# Mutations in a nanobody directed at gamma-glutamylcyclotransferase

The target is gamma-glutamylcyclotransferase from Cyanophyceae.

Target sequence: MRVFVYGTLKPGERFHQSYCADRLTSAQPAIARGQLFHLSLCGYPAMIVGDRQVRGFLLSFTEPSILSNLDWLEDYDPNSSPELNDYNRQEIEVFDTDGNSLGQAWAYIMNPERVRANGGIDLIDGWWEGNKY

Starting nanobody, numbered sequentially along the chain: QVQLQESGGGVVGPGGSLRLACAFSGRTSDLVAMAWFRQTPGEERDFVAAINWENGKTSYGDFVEGRFTITRDNAKNTVNLQMNFLKPEDTADYYCAATLPKGPPRQQPYWGQGTQVTVSS

Backbone model:
Amino acid sequence: MRVFVYGTLKPGERFHQSYCADRLTSAQPAIARGQLFHLSLCGYPAMIVGDRQVRGFLLSFTEPSILSNLDWLEDYDPNSSPELNDYNRQEIEVFDTDGNSLGQAWAYIMNPERVRANGGIDLIDGWWEGNKY
Amino acid sequence: QVQLQESGGGVVGPGGSLRLACAFSGRTSDLVAMAWFRQTPGEERDFVAAINWENGKTSYGDFVEGRFTITRDNAKNTVNLQMNFLKPEDTADYYCAATLPKGPPRQQPYWGQGTQVTVSS
């Protein structure tokens, strides 16, 4: 089970230790295509579909059940219409820092309208740090 | 129950200043952020400014261009927006918003009733 993380789940960020560290088999720097925002009203970031680079980590886990925990954290309901979820979980292609494909990984993608409603600030360099916000 | 009450709106000439205030009726230890948005008729709400309640860090919409300052007063459960060098395009209803740690994201942010700012020559 592999998940691309760009925010509070990254190593060294607020929720990594409680949601990831004990179940993690590997973490490596990775890049995905999209756009990254800081949500000023939430205190955490969001990624939307786009053509720019989002920098984060590819996390690998032994247990498929990790997705249920992450879905709960992100308030994602796979049985809802995508328009009703703020984040939707989808598979995306991820790359290493040299540009080589690492294959598909799960990621949580936000609806652009919800980014606007939560005071999204564009992170042009594609990198979020919790201590800056 | 969360309630937000804006005040300080009014009519001012171009280049003038106004100070908006928003009173929060909940426990401030529960706040994630407070913010200002603005809206003109027929448009979506635009982000103006936000302040993170835990660490006091601020964010601003691009159109602010350094003219507005958001501040907080933890002792009075209030957030303020100092607006300087006002332009006619700043004319809008200004809304206070707040987010809390509890509750589904789809029910947030919580909104105030709004206060009108009119910049006219």

All structures and changes in binding described here are computed predictions, not measurements.

## Q107V

The CDR3 mutation Q107V is predicted to be advantageous. Gln107 has no stable contact with the target, whereas Val107 rests against target Cys42. A compact, nonpolar side chain probably suits this cysteine better than a flexible amide does. In CDR2, Asn52 also gains a hydrogen bond to the backbone of target Tyr133. This variant becomes the working design.

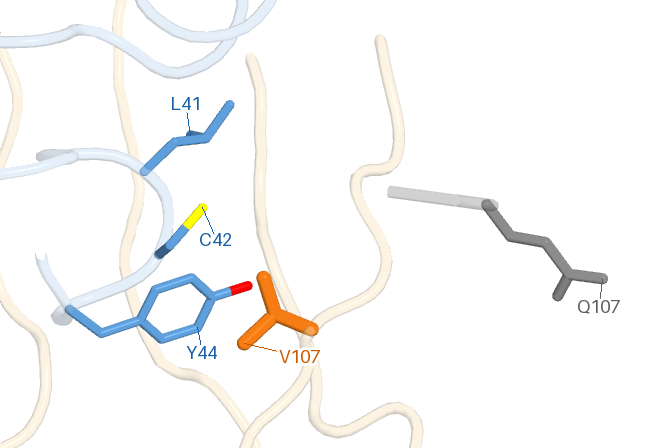
Q107V near target Leu41, Cys42 and Tyr44, with the old binder laid onto the new pose, the old side chain in gray, the new one in orange and target residues in blue. Only one of the repeated predictions is pictured each time, with dashes for its possible hydrogen bonds; the discussion ignores those that don't recur across predictions.

## S59R

Replacing Ser59 of CDR2 with arginine is predicted to be damaging. The serine hydrogen-bonds to target Ser40 and lies against Ile121. Arginine gives up both interactions and reaches instead to the target's C-terminus, bonding to the Lys132 backbone and contacting Tyr133. The short hydroxyl side chain appears to be worth more than these replacements, and Ser59 stays.

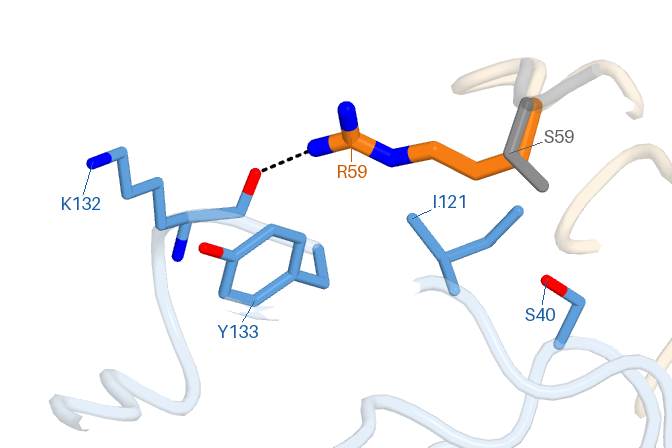
S59R with target Ser40, Ile121, Lys132 and Tyr133.

## A50G

A50G, also in CDR2, is predicted to be tolerated. The methyl group of Ala50 touches target Ser40, and glycine leaves no lasting contact in its place. That small interaction evidently contributes little, but removing it brings no benefit, so the working design keeps alanine.

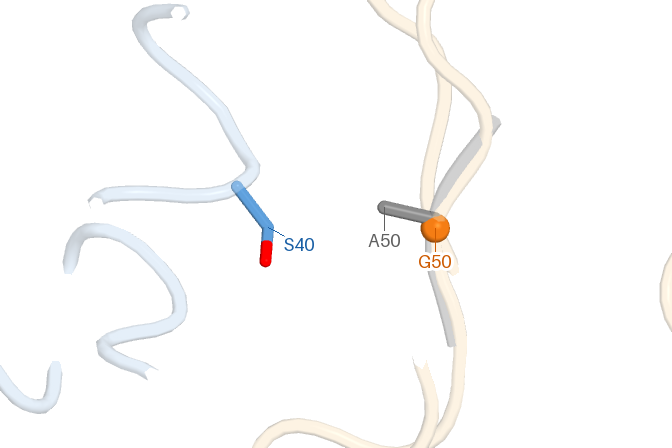
A50G beside target Ser40.

## P105V

In CDR3, P105V is predicted to be advantageous. Pro105 sits against target Phe15 and Leu73, while valine retains only Phe15, so the residue's own contacts do not explain the gain.

Elsewhere, binder Pro104 now meets target Trp72, Ala97 meets target Leu41, and Asp46 forms a salt bridge with target Arg116, although Ser59 loses touch with target Ile121. Removing the proline ring may let the loop, and the nanobody with it, settle more favorably. Val105 is carried forward.

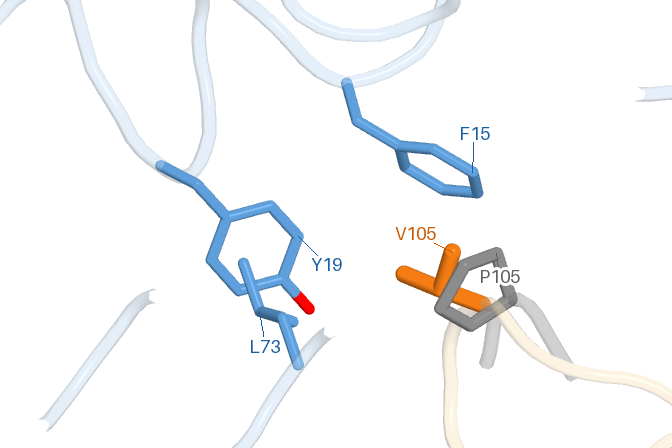
P105V among target Phe15, Tyr19 and Leu73.

## N55V

The prediction for N55V in CDR2 is that it is damaging. Asn55 hydrogen-bonds to the backbone of target Tyr133, which the hydrocarbon side chain of valine cannot do, and Val55 finds no other partner. Nearby, binder Lys57 loses its bond to the backbone of target Asn131. Binder Arg106 also rearranges, giving up its salt bridge with target Glu74 among other changes. Weaker polar attachment to the target's C-terminus is a plausible cause, and the mutation is dropped.

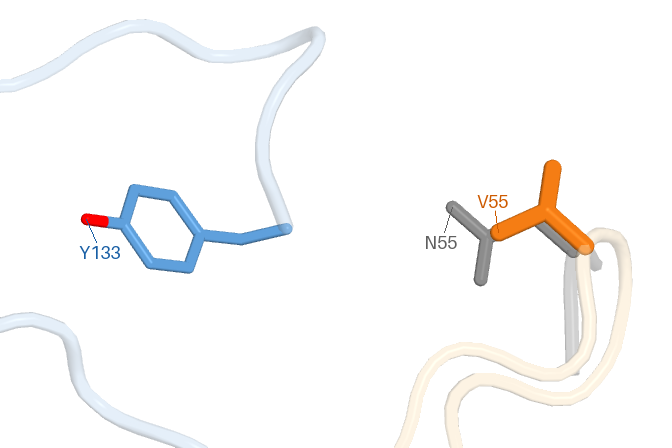
N55V next to target Tyr133.

## R106Y

Tyrosine in place of CDR3 Arg106 is predicted to be damaging. In the working design, the arginine contacts target Tyr44, forms a salt bridge with Glu74 and hydrogen-bonds to Tyr87. Tyr106 lies along target Leu73, Glu74 and Asp75 and bonds to the Glu74 backbone. A neutral ring cannot offset the charge of these acidic residues, which probably accounts for the cost. Arginine is retained.

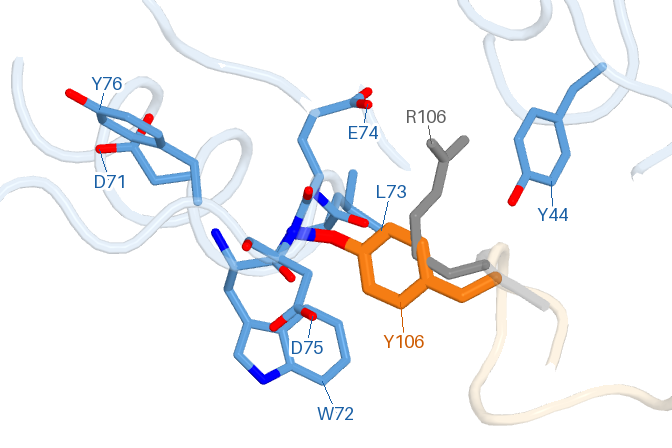
R106Y with target Tyr44 and the stretch from Asp71 to Tyr76.

## A35F

A35F, at the end of CDR1, is predicted to be severely damaging. Ala35 only grazes target Leu41. Phenylalanine makes fuller contact with that leucine, but the nanobody shifts on the target. Framework residues Phe37 and Phe47 separate from target Ala117 and Ser40, respectively, and the salt bridge from binder Asp46 to target Arg116 breaks.

New links from binder Lys102 to target Asp86 and from binder Trp111 to the target Ala117 backbone do not make up the loss. There seems to be too little room for a ring beside Leu41, and Ala35 remains.

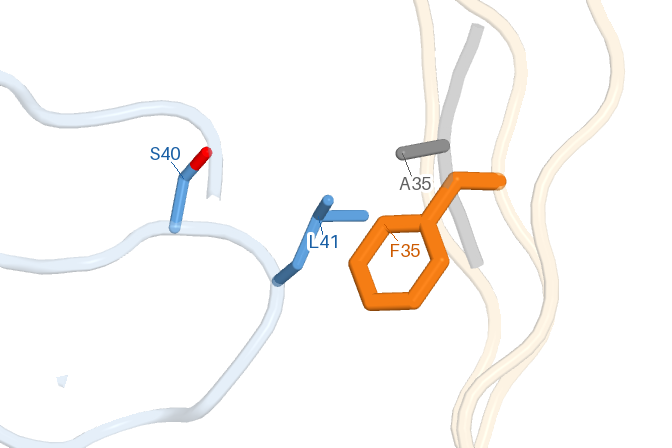
A35F near target Ser40 and Leu41.

## V105H

A further change at position 105, V105H, is predicted to be advantageous. Valine contacts only target Phe15. Histidine keeps that contact, extends to target Thr8, Tyr44, Leu73 and Glu74, and hydrogen-bonds to Thr8 and Glu74. Its backbone bonds to Tyr44 as well.

The imidazole ring offers both a flat packing surface and polar nitrogens, a likely match for a site that mixes aromatic and polar groups. Binder Val32, Ser59 and Pro104 gain contacts with target Cys42, Ile121 and Phe15, respectively, while some others lapse, including a salt bridge from binder Lys102 to target Asp75. His105 enters the working design.

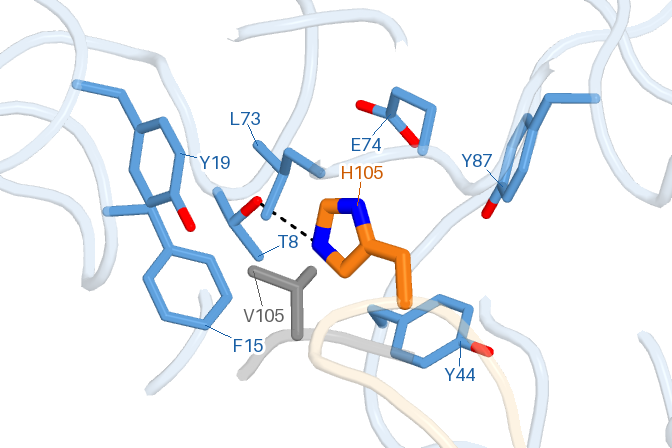
V105H surrounded by target Thr8, Phe15, Tyr19, Tyr44, Leu73, Glu74 and Tyr87.

## R106K

The conservative mutation R106K is predicted to be tolerated. With His105 beside it, Arg106 now pairs with target Asp75, and its backbone hydrogen-bonds to target Tyr44. Lysine preserves both interactions and adds a salt bridge to target Asp86, without a net gain. Set against the tyrosine variant, this suggests that positive charge matters more than which basic residue supplies it. Arg106 is left in place.

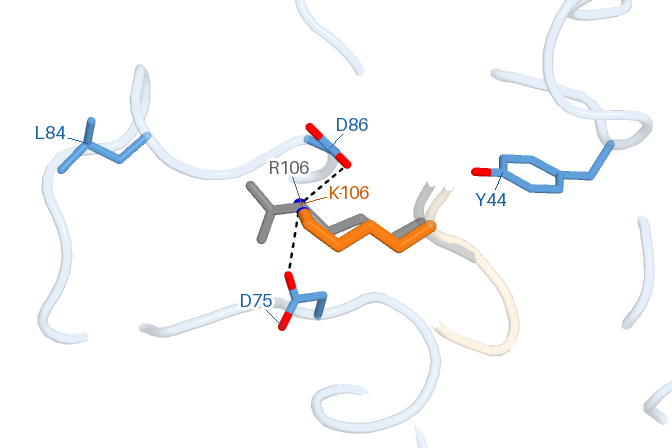
R106K with target Tyr44, Asp75, Leu84 and Asp86.

## V107L

Lengthening Val107 through V107L is predicted to be strongly damaging. Leucine still touches target Cys42 and also reaches Tyr44. However, binder Val32 leaves Cys42, Phe37 trades target Ala117 for Gly119, and Lys57 loses its bond to the target Lys132 backbone. The larger, differently branched side chain may disturb the fit of its neighbors, so hydrophobicity alone seems insufficient here. The working design keeps valine.

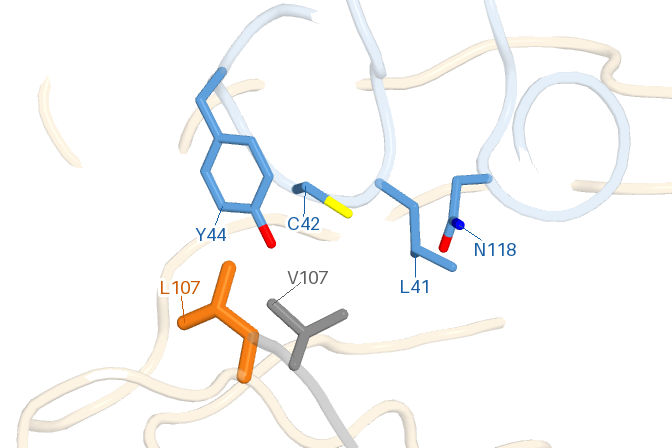
V107L near target Leu41, Cys42, Tyr44 and Asn118.

## N55S

Serine at position 55 (N55S) is predicted to be tolerated. Like asparagine, it hydrogen-bonds to the backbone of target Tyr133. Binder Asn52 gains contact with that tyrosine, while Lys57 loses its bond to the target Lys132 backbone. The contrast with valine supports a preference for a small side chain capable of hydrogen bonding. Asn55 is kept.

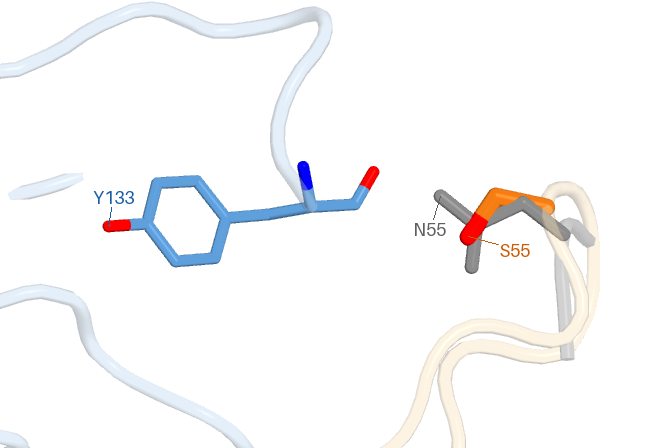
N55S next to target Tyr133.

## P104M

P104M in CDR3 is predicted to be damaging. Pro104 nestles against target Phe15, Trp72 and Leu73, whereas methionine merely brushes the two aromatic residues. The adjacent His105 exchanges its interactions with target Thr8 for ones with Tyr19, and binder Val32 loses target Cys42. Proline probably both fits this hydrophobic patch and holds the loop in a shape that positions the histidine. It stays in the working design.

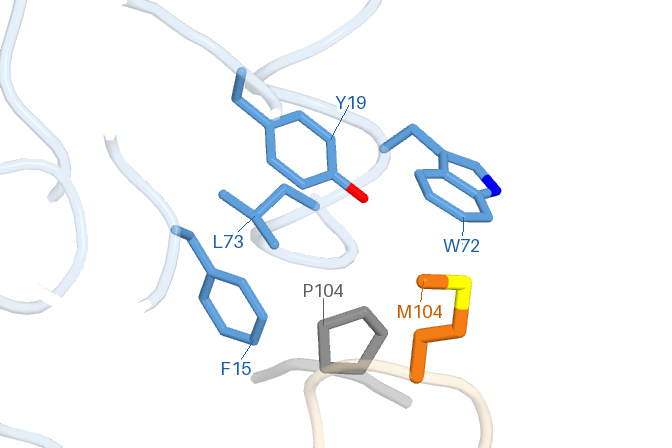
P104M with target Phe15, Tyr19, Trp72 and Leu73.

## Q108V

The CDR3 mutation Q108V is predicted to be neutral. Neither glutamine nor valine makes a persistent contact with the target in this background, which is consistent with the lack of effect. Binder Arg106 comes close to the like-charged target Arg114 at no evident cost. The variant is not adopted.

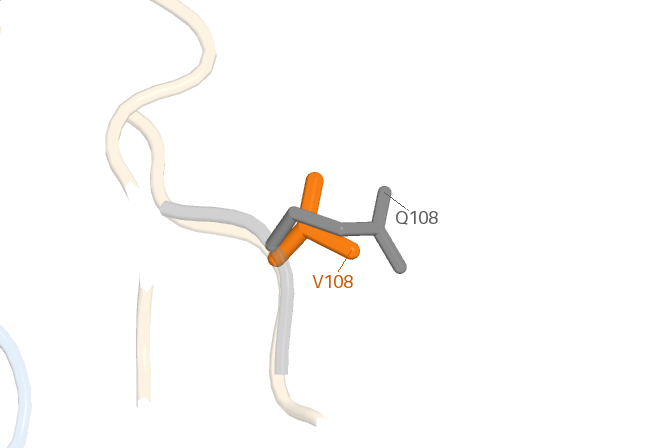
Q108V, with no target residue near enough to be drawn.

## P109I

Isoleucine at CDR3 position 109 (P109I) is predicted to be tolerated. Pro109 has no consistent contact in the working design, and isoleucine reaches target Leu41. That leucine is already flanked by several binder side chains, which may be why further packing adds little. Proline is retained.

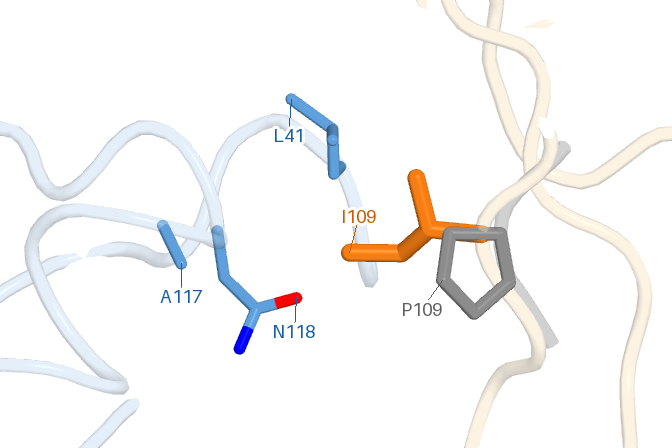
P109I near target Leu41, Ala117 and Asn118.

## G103K

For G103K in CDR3, the predicted effect is neutral. Gly103 does not engage the target, while lysine lies against target Trp72 and forms a salt bridge with Asp75. Binder Arg106 meanwhile contacts target Asp86 and approaches the positively charged Arg114. That repulsion, or the cost of ordering a flexible lysine, could cancel the new attraction. Gly103 remains.

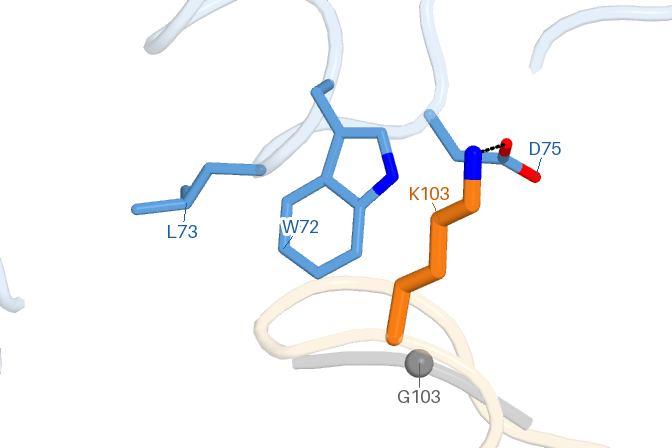
G103K with target Trp72, Leu73 and Asp75.

## T99N

T99N in CDR3 is predicted to be damaging. Both threonine and asparagine hydrogen-bond to the backbone of target Leu41 and lie against that residue, so the contacts leave the difference unexplained. Threonine's branched, partly nonpolar side chain may simply fit the leucine better than an amide. Thr99 is kept.

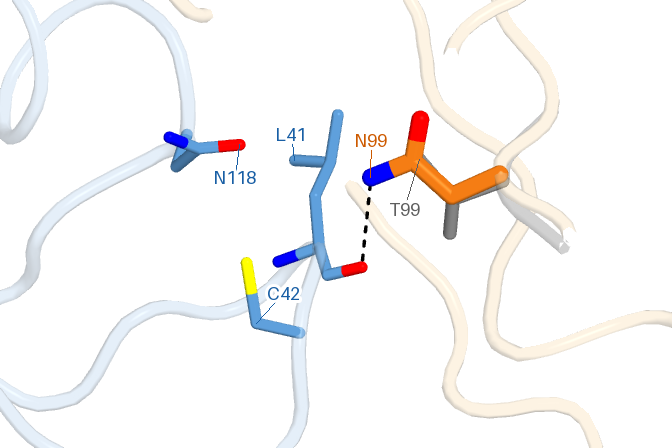
T99N near target Leu41, Cys42 and Asn118.

## Final design

The best design overall is the V105H variant, which differs from the starting nanobody by P105H and Q107V. It is predicted to bind much better than the start, and its interface is modelled with confidence.

Final sequence: QVQLQESGGGVVGPGGSLRLACAFSGRTSDLVAMAWFRQTPGEERDFVAAINWENGKTSYGDFVEGRFTITRDNAKNTVNLQMNFLKPEDTADYYCAATLPKGPHRVQPYWGQGTQVTVSS

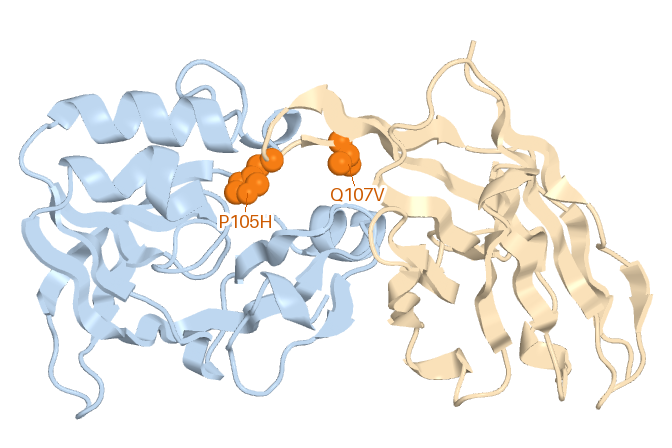
The final complex, with the target in pale blue, the binder in pale orange and the side chains that differ from the start as orange spheres.

## What the target favors in a binder

The predictions favor a close fit around target Leu41 and Cys42. Binder Ala33, Ala35, Phe37 and Thr99 surround the leucine, while Val32 and Val107 cover the cysteine. Position 35 is best kept small, with threonine at 99 and valine at 107. Extra bulk, as phenylalanine at 35 or leucine at 107, carries the largest predicted penalties.

In the middle of CDR3, the favored arrangement is proline at 104 against target Phe15, Trp72 and Leu73, histidine at 105 to combine ring packing with hydrogen bonds to target Thr8 and Glu74, and arginine or lysine at 106 facing target Asp75. Methionine at 104 and tyrosine at 106 are disfavored.

In CDR2, the predictions favor short polar side chains: asparagine or serine at 55 for the target Tyr133 backbone, and serine at 59 for target Ser40. Valine at 55 and arginine at 59 are best avoided. Lys57 and framework Phe47 also contribute contacts, but are untested. Positions 50, 103, 108 and 109 accept the substitutions tried, and an added contact alone does not ensure better predicted binding.